# Shaping a nanobody against a Planctomycetota nucleotidyltransferase domain-containing protein

Target sequence: MEARTCSGCSPDDGRPEGESMKTLQRAKTIRAKDRKLLEECKGIIRKHLPDATVLLYGSVARGTQEPYSDYDLAVLTERSLSATEEERIHDALYDLELDRGVVICALFFSTNEWSTPLHQAMPLHRSIEEDGILL

Starting nanobody (VHH): QVQLQESGGGLVQAGGSLRLSCAASGRINSDTVIAWFRQTPGKEREFVAAINLGEDSTLYADSVKGRLTISRGNAKNTVSLQMNVLKPDDTAVYYCAAAQLSRRRLYVYWGQGTQVTVSS

In silico complex, binder last:
Amino acid sequence: MEARTCSGCSPDDGRPEGESMKTLQRAKTIRAKDRKLLEECKGIIRKHLPDATVLLYGSVARGTQEPYSDYDLAVLTERSLSATEEERIHDALYDLELDRGVVICALFFSTNEWSTPLHQAMPLHRSIEEDGILL
Amino acid sequence: QVQLQESGGGLVQAGGSLRLSCAASGRINSDTVIAWFRQTPGKEREFVAAINLGEDSTLYADSVKGRLTISRGNAKNTVSLQMNVLKPDDTAVYYCAAAQLSRRRLYVYWGQGTQVTVSS
């Protein structure tokens, strides 16, 4: 008997075939000012990681944010990043945070890690599957 | 940073019950997920069940839903796996795992495993 994830996919990239994640262009929950900010975040991240998938999740993705809510990002890459590589990207995002008076929280996962059952058990994984927005 | 100790394994007749326990020590926070996996020789570890310590939310593999129940144990930072109506197919080494999201990284820790043997 082989291990299975709760979605019935084992192992996979963690994304069900039947439901496409919304893109930023199509997301109706995103305010115009947030859309502009998120495109800038994507640009900064992609400058360092050209092939990365950048996902928005959390209250901003749901349209339920409070004032000063964090902008929560998940960055998926083909390979795991070193702490030094992650730090460079966080530093670049920090400049944007200071300039715009916002908080940007970015987490990095390889696609292999993302597809494992343990990651799929994390509340973060479910939040992104349910509410995530592809930037 | 996190250490895990499984207990409660053993030999049980088919149709019987067994309760596994996982005691977690070290730096445990409310964002920690504790999970059970199982493995038979020559196969990959199979996910069984998980519980989030902060929210008590649970997740089950389809193959065990309804028969196995994961819950908080009586002692601090312990998690139990209640196993009912056991079948020979449930024979495996059961591992406890902990996952924590710390700032920028997901950390995963594993216990040493406890053997469960279900006889006909």

The target is a nucleotidyltransferase domain-containing protein from a Planctomycetota bacterium. Its site combines a mostly helical stretch from Pro117 to Arg126, a strand carrying Leu107 and Phe109, and the helical residues Glu86 and His90.

Structures and outcomes here are all computed, and nothing is measured. Numbering is sequential along each chain and follows no antibody scheme. Each design is made from, and compared with, the best one so far, called the incumbent.

## 1. What do A50P, R103M and R105A do together?

The design ranks lower than the start. Beforehand, binder Ala50, Arg103 and Arg105 only graze target Ala121, Leu107 and Glu86, respectively. Afterwards the nanobody cannot be placed reliably, so contacts do not reveal which change is responsible.

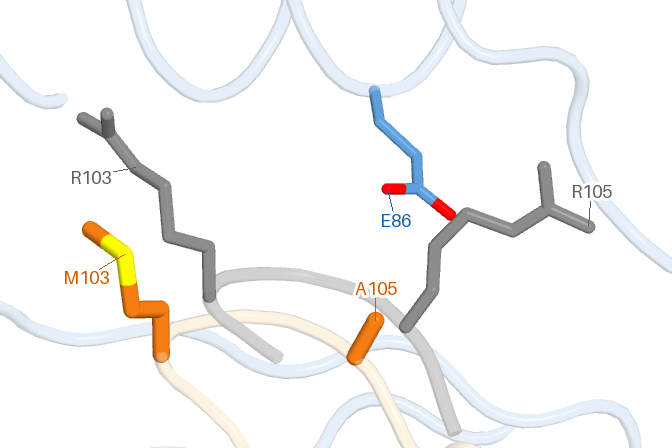
R105A and R103M near target Glu86, with old side chains gray, new ones orange and target residues blue. These views use one predicted model apiece and draw its polar contacts as dashes; a bond that most other predictions lack is treated as absent in the text.

## 2. How does G54L affect binding?

It is predicted to strengthen binding, and the design becomes the incumbent. Gly54 in CDR2 has no lasting contact, whereas leucine rests against target Pro123. Binder Asn52 also gains a hydrogen bond to the backbone of target Ala121. Covering the nonpolar proline ring plausibly helps settle the loop.

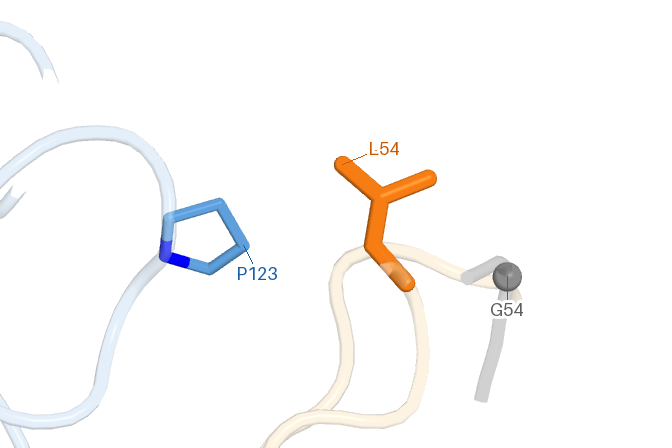
G54L beside target Pro123.

## 3. What follows from V33A, L101F and V108T?

Predicted affinity is much higher, and all three changes carry forward. In CDR3, Leu101 meets target Phe109, while phenylalanine reaches target Leu107, Phe109, Met122 and Leu124. Binder Thr108 trades valine's contact with target Leu118 for a hydrogen bond to target His119. In CDR1, Ala33 keeps valine's partners, target Ala121 and Met122.

Elsewhere, binder Ala99 gains target Met122, and binder Arg105 gains target Ala83 and Glu86. An aromatic ring filling a hydrophobic patch is an attractive explanation, but no single change can take the credit.

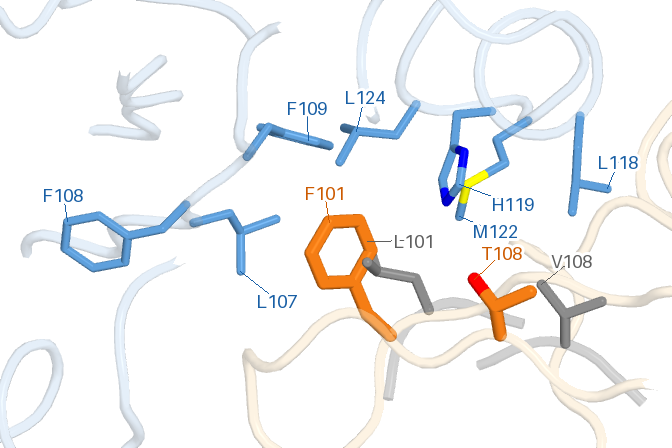
L101F and V108T among target Leu107, Phe109, Leu118, His119, Met122 and Leu124.

## 4. How does A97F fare?

The design is predicted to bind far worse. Binder Ala97 only brushes target Leu118. Phenylalanine presses against it, but the nanobody shifts: framework Phe37 loses that same leucine, and binder Arg105 leaves target Ala83 and Glu86. The ring probably crowds a spot that is already occupied.

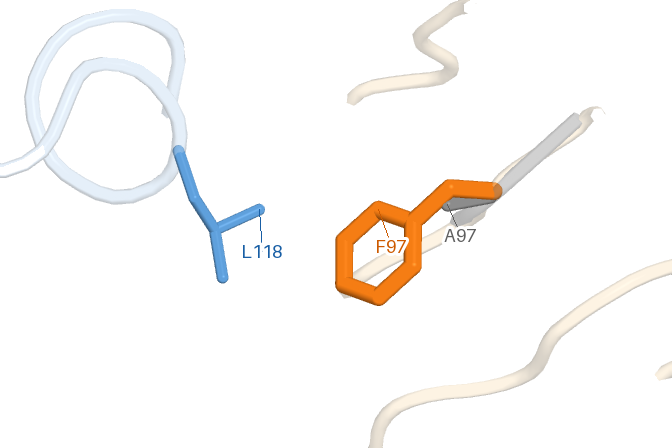
A97F at target Leu118, with the old binder overlaid on the new pose.

## 5. What is the effect of T58S?

It is predicted to be advantageous and joins the incumbent. The change removes a methyl group from CDR2 and keeps the hydroxyl. Neither residue contacts the target consistently, so contacts leave the gain unexplained.

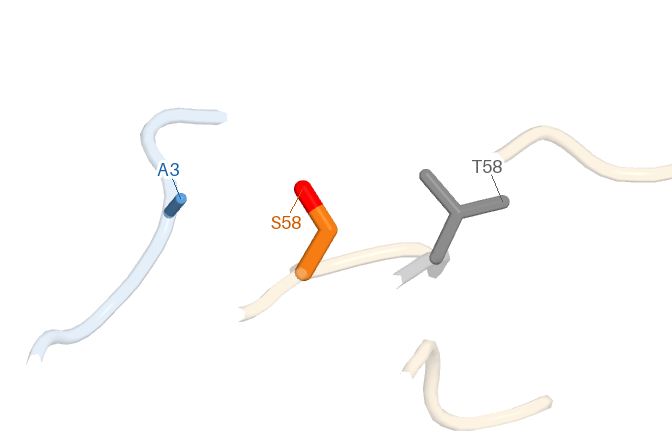
T58S with target Ala3.

## 6. Where does a design with S30I, F101W and R105Y rank?

It ranks far lower. Binder Arg105 forms a salt bridge with target Glu86, lies against target Ala83 and hydrogen-bonds to the backbone of target Leu81. Tyrosine merely skims the glutamate. Binder Trp101 keeps phenylalanine's four partners, and binder position 30 stays at the fringe of target Pro123. The arginine's loss is the natural suspect, though this design alone cannot establish that.

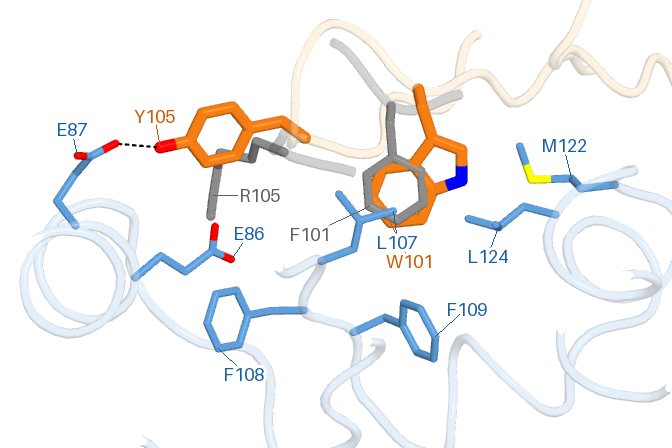
F101W and R105Y with target Glu86, Leu107, Phe109, Met122 and Leu124.

## 7. What does R105Y do alone?

It is predicted to weaken binding greatly. Tyrosine leans on target Glu86 but has no positive charge to pair with it, and the contacts with target Leu81 and Ala83 disappear. Binder Ala35 also loses target Leu118, and binder Thr108 its bond to target His119. This change could therefore account for the previous result by itself.

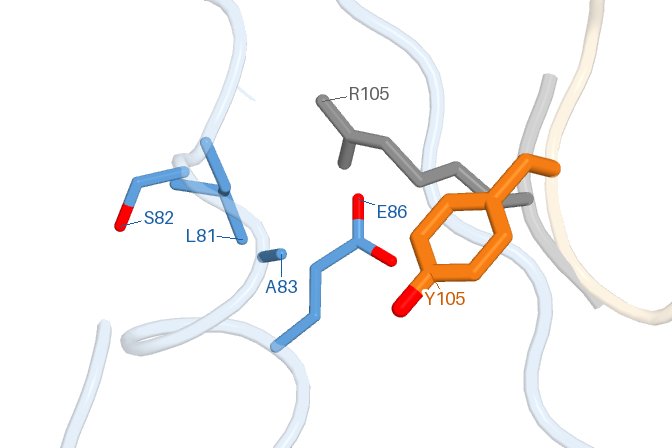
R105Y beside target Leu81, Ser82, Ala83 and Glu86.

## 8. How does the interface respond to T32P?

Predicted affinity is far lower. Binder Thr32 has only a glancing contact with target Pro123, and proline has no steady partner. Binder Asp31 and Glu55 now meet target Pro123, while binder Ala99 loses target Met122. Proline restricts the backbone and lacks an amide hydrogen, so it may distort CDR1.

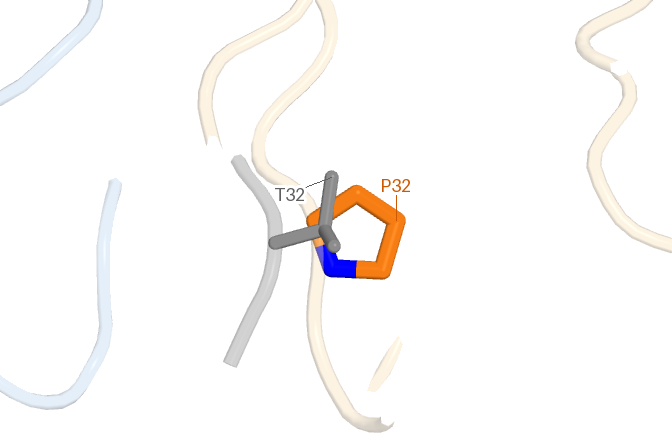
T32P, with no target residue near enough to draw.

## 9. What comes of A33F, L59D and F101M?

The combination is predicted to be severely damaging. Binder Phe33 adds target Pro123 to alanine's contacts. Binder Asp59 forms a salt bridge with target Arg126, where leucine only grazed target Pro117 and Gln120. However, binder Met101 keeps only target Leu107 from the ring's patch.

The nanobody also shifts, and its Asn52 loses the bond to target Ala121. Crowding at 33 and thinner packing at 101 may both contribute.

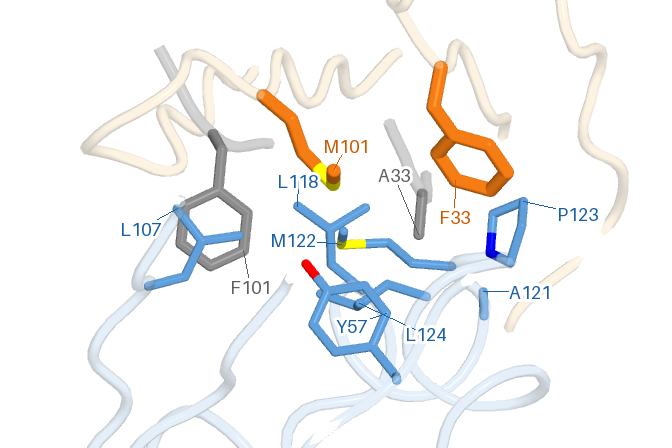
F101M and A33F with target Leu107, Leu118, Ala121, Met122, Pro123 and Leu124.

## 10. How do A33Y, L54W and L59M compare with the incumbent?

The design ranks much lower. In the incumbent, Ala33 sits against target Ala121 and Met122, Leu54 covers target Pro123, and Leu59 is peripheral. The new design has no dependable binding position. Two large aromatics may be too much bulk here, but their effects are not separated.

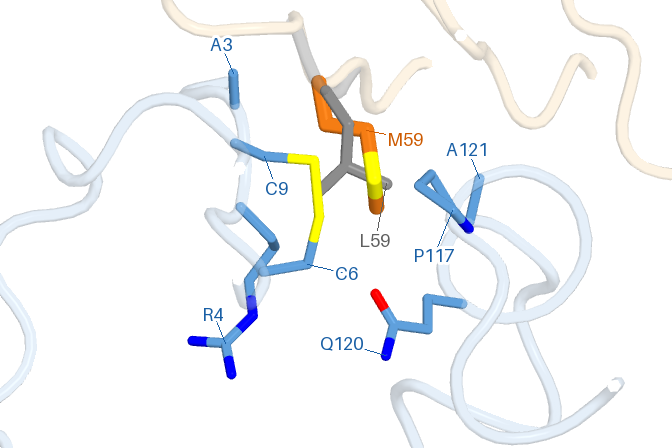
L59M near target Cys6, Pro117, Gln120 and Ala121, with the variant overlaid on the earlier pose.

## 11. What happens with E55S?

The nanobody is predicted to bind worse. Its Glu55 forms a salt bridge with target Arg126, while the short, neutral serine finds no stable partner. Binder Ser57 loses its hydrogen bond to the same arginine, and binder Ala35 and Thr108 lose contacts too. The charge pair likely anchors this edge of CDR2.

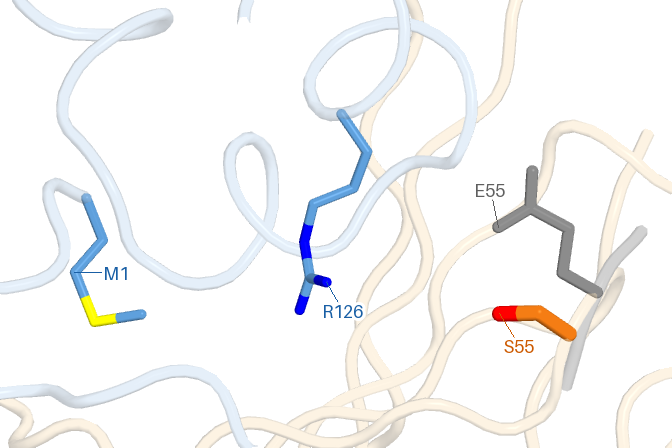
E55S with target Met1 and Arg126.

## 12. What does A33L do?

It is predicted to weaken binding sharply. Binder Ala33 nestles against target Ala121 and Met122, whereas leucine yields no trustworthy model of the complex. Alanine and valine both fit here, while every design with leucine, phenylalanine or tyrosine ranks far lower, suggesting a tight size limit.

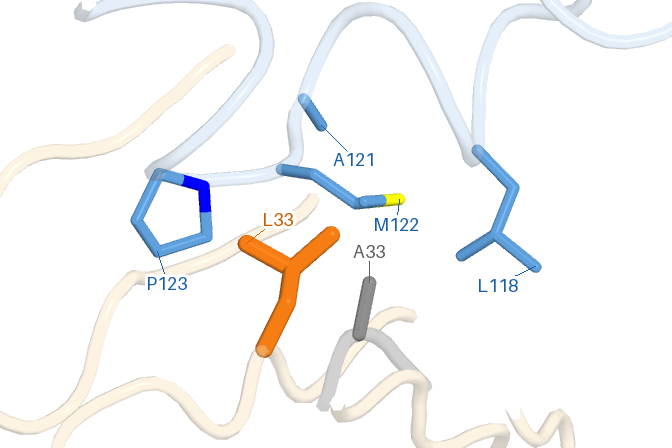
A33L with target Leu118, Ala121, Met122 and Pro123.

## 13. How do A35F, E55W and Q100W fare together?

Predicted affinity is much lower. Binder Phe35 reaches target Ala121 as well as alanine's partner, Leu118. Binder Trp55 lies against target Arg126 and Ser127 but gives up the salt bridge, and binder position 100 still hardly meets target Met122.

The nanobody moves, breaking the hydrogen bonds from its Asn52 and Arg105 to the target backbone. Added bulk and lost charge are both plausible causes.

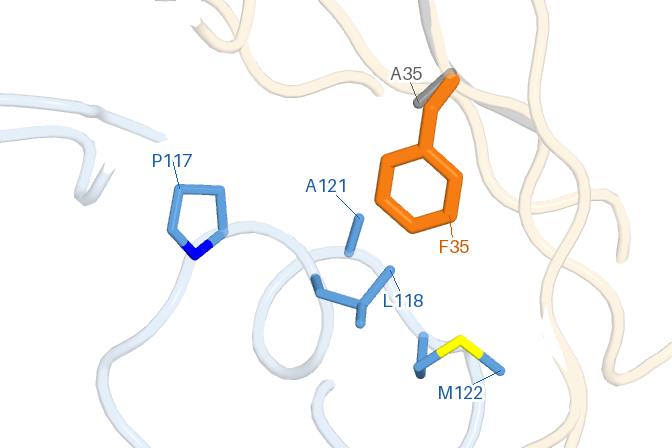
A35F near target Pro117, Leu118, Ala121 and Met122, with the old binder overlaid on the new pose.

## 14. What results from E55D, L106P and T108V?

The design ranks lower. Binder Asp55 keeps the charge but loses target Arg126, perhaps because it is too short. Binder Pro106 retains target Phe109, His119 and Met122 but drops Glu113. Binder Val108 exchanges the hydrogen bond to target His119 for contact with target Leu118.

CDR3 finds new interactions, including a backbone bond from its Arg104 to target Phe108 and a salt bridge from its Arg105 to target Glu113. These apparently do not compensate.

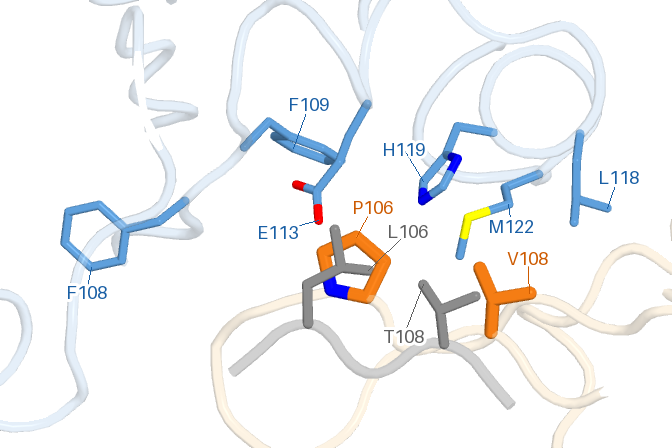
L106P and T108V with target Phe109, Glu113, Leu118, His119 and Met122.

## 15. How does N52G affect the design?

It is predicted to be highly damaging. Binder Asn52 hydrogen-bonds to the backbone of target Ala121 and touches target Pro123, while glycine scarcely reaches Ala121. Binder Leu54, Phe37 and Ala99 also lose target Pro123, Leu118 and Met122, respectively. The asparagine seems to hold the surrounding interface in register.

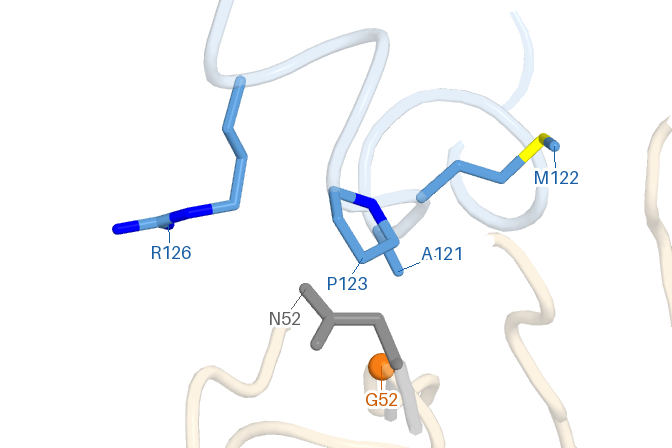
N52G with target Ala121, Met122, Pro123 and Arg126.

## 16. What is the outcome of R104Y?

The design is predicted to bind worse. Like binder Arg104, tyrosine contacts target His90 and Leu107, and it adds a backbone-to-backbone hydrogen bond with target Phe108. Yet binder Ala35, Leu106 and Thr108 lose target Leu118, Phe109 and His119, respectively. Those losses may outweigh the local gain.

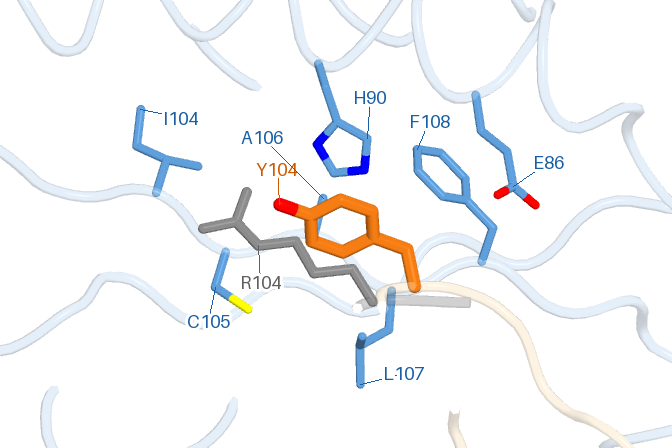
R104Y with target Glu86, His90, Leu107 and Phe108.

## What this target wants from a binder

Design 5 is the best overall and ranks far above the start. It carries V33A, G54L, T58S, L101F and V108T, and its interface is modelled with confidence.

Final sequence: QVQLQESGGGLVQAGGSLRLSCAASGRINSDTAIAWFRQTPGKEREFVAAINLLEDSSLYADSVKGRLTISRGNAKNTVSLQMNVLKPDDTAVYYCAAAQFSRRRLYTYWGQGTQVTVSS

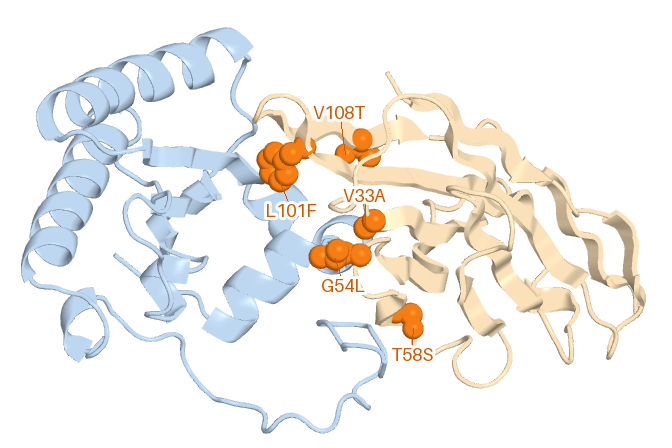
The whole final complex, with the target pale blue, the binder pale orange and side chains that differ from the start as orange spheres.

The predictions favor a closely fitted hydrophobic center. Binder Phe101 covers target Leu107, Phe109, Met122 and Leu124, with binder Leu106 alongside, and binder Leu54 covers target Pro123. Framework Phe37 and Phe47 meet target Leu118 and Pro117. Small residues at binder positions 33, 35 and 97 appear to let this surface seat properly.

Around that center, they favor polar side chains with suitable reach: binder Asn52 for the backbone of target Ala121, binder Arg105 for target Glu86, binder Glu55 for target Arg126, and binder Thr108 for target His119. The preferences at binder positions 35, 101, 106 and 108 rest on combined changes and are less certain.

They disfavor bulk at binder positions 33 and 97, proline at 32, glycine at 52, tyrosine at 104, and the loss of either salt bridge. In these models, a new contact tends not to pay when it displaces established ones.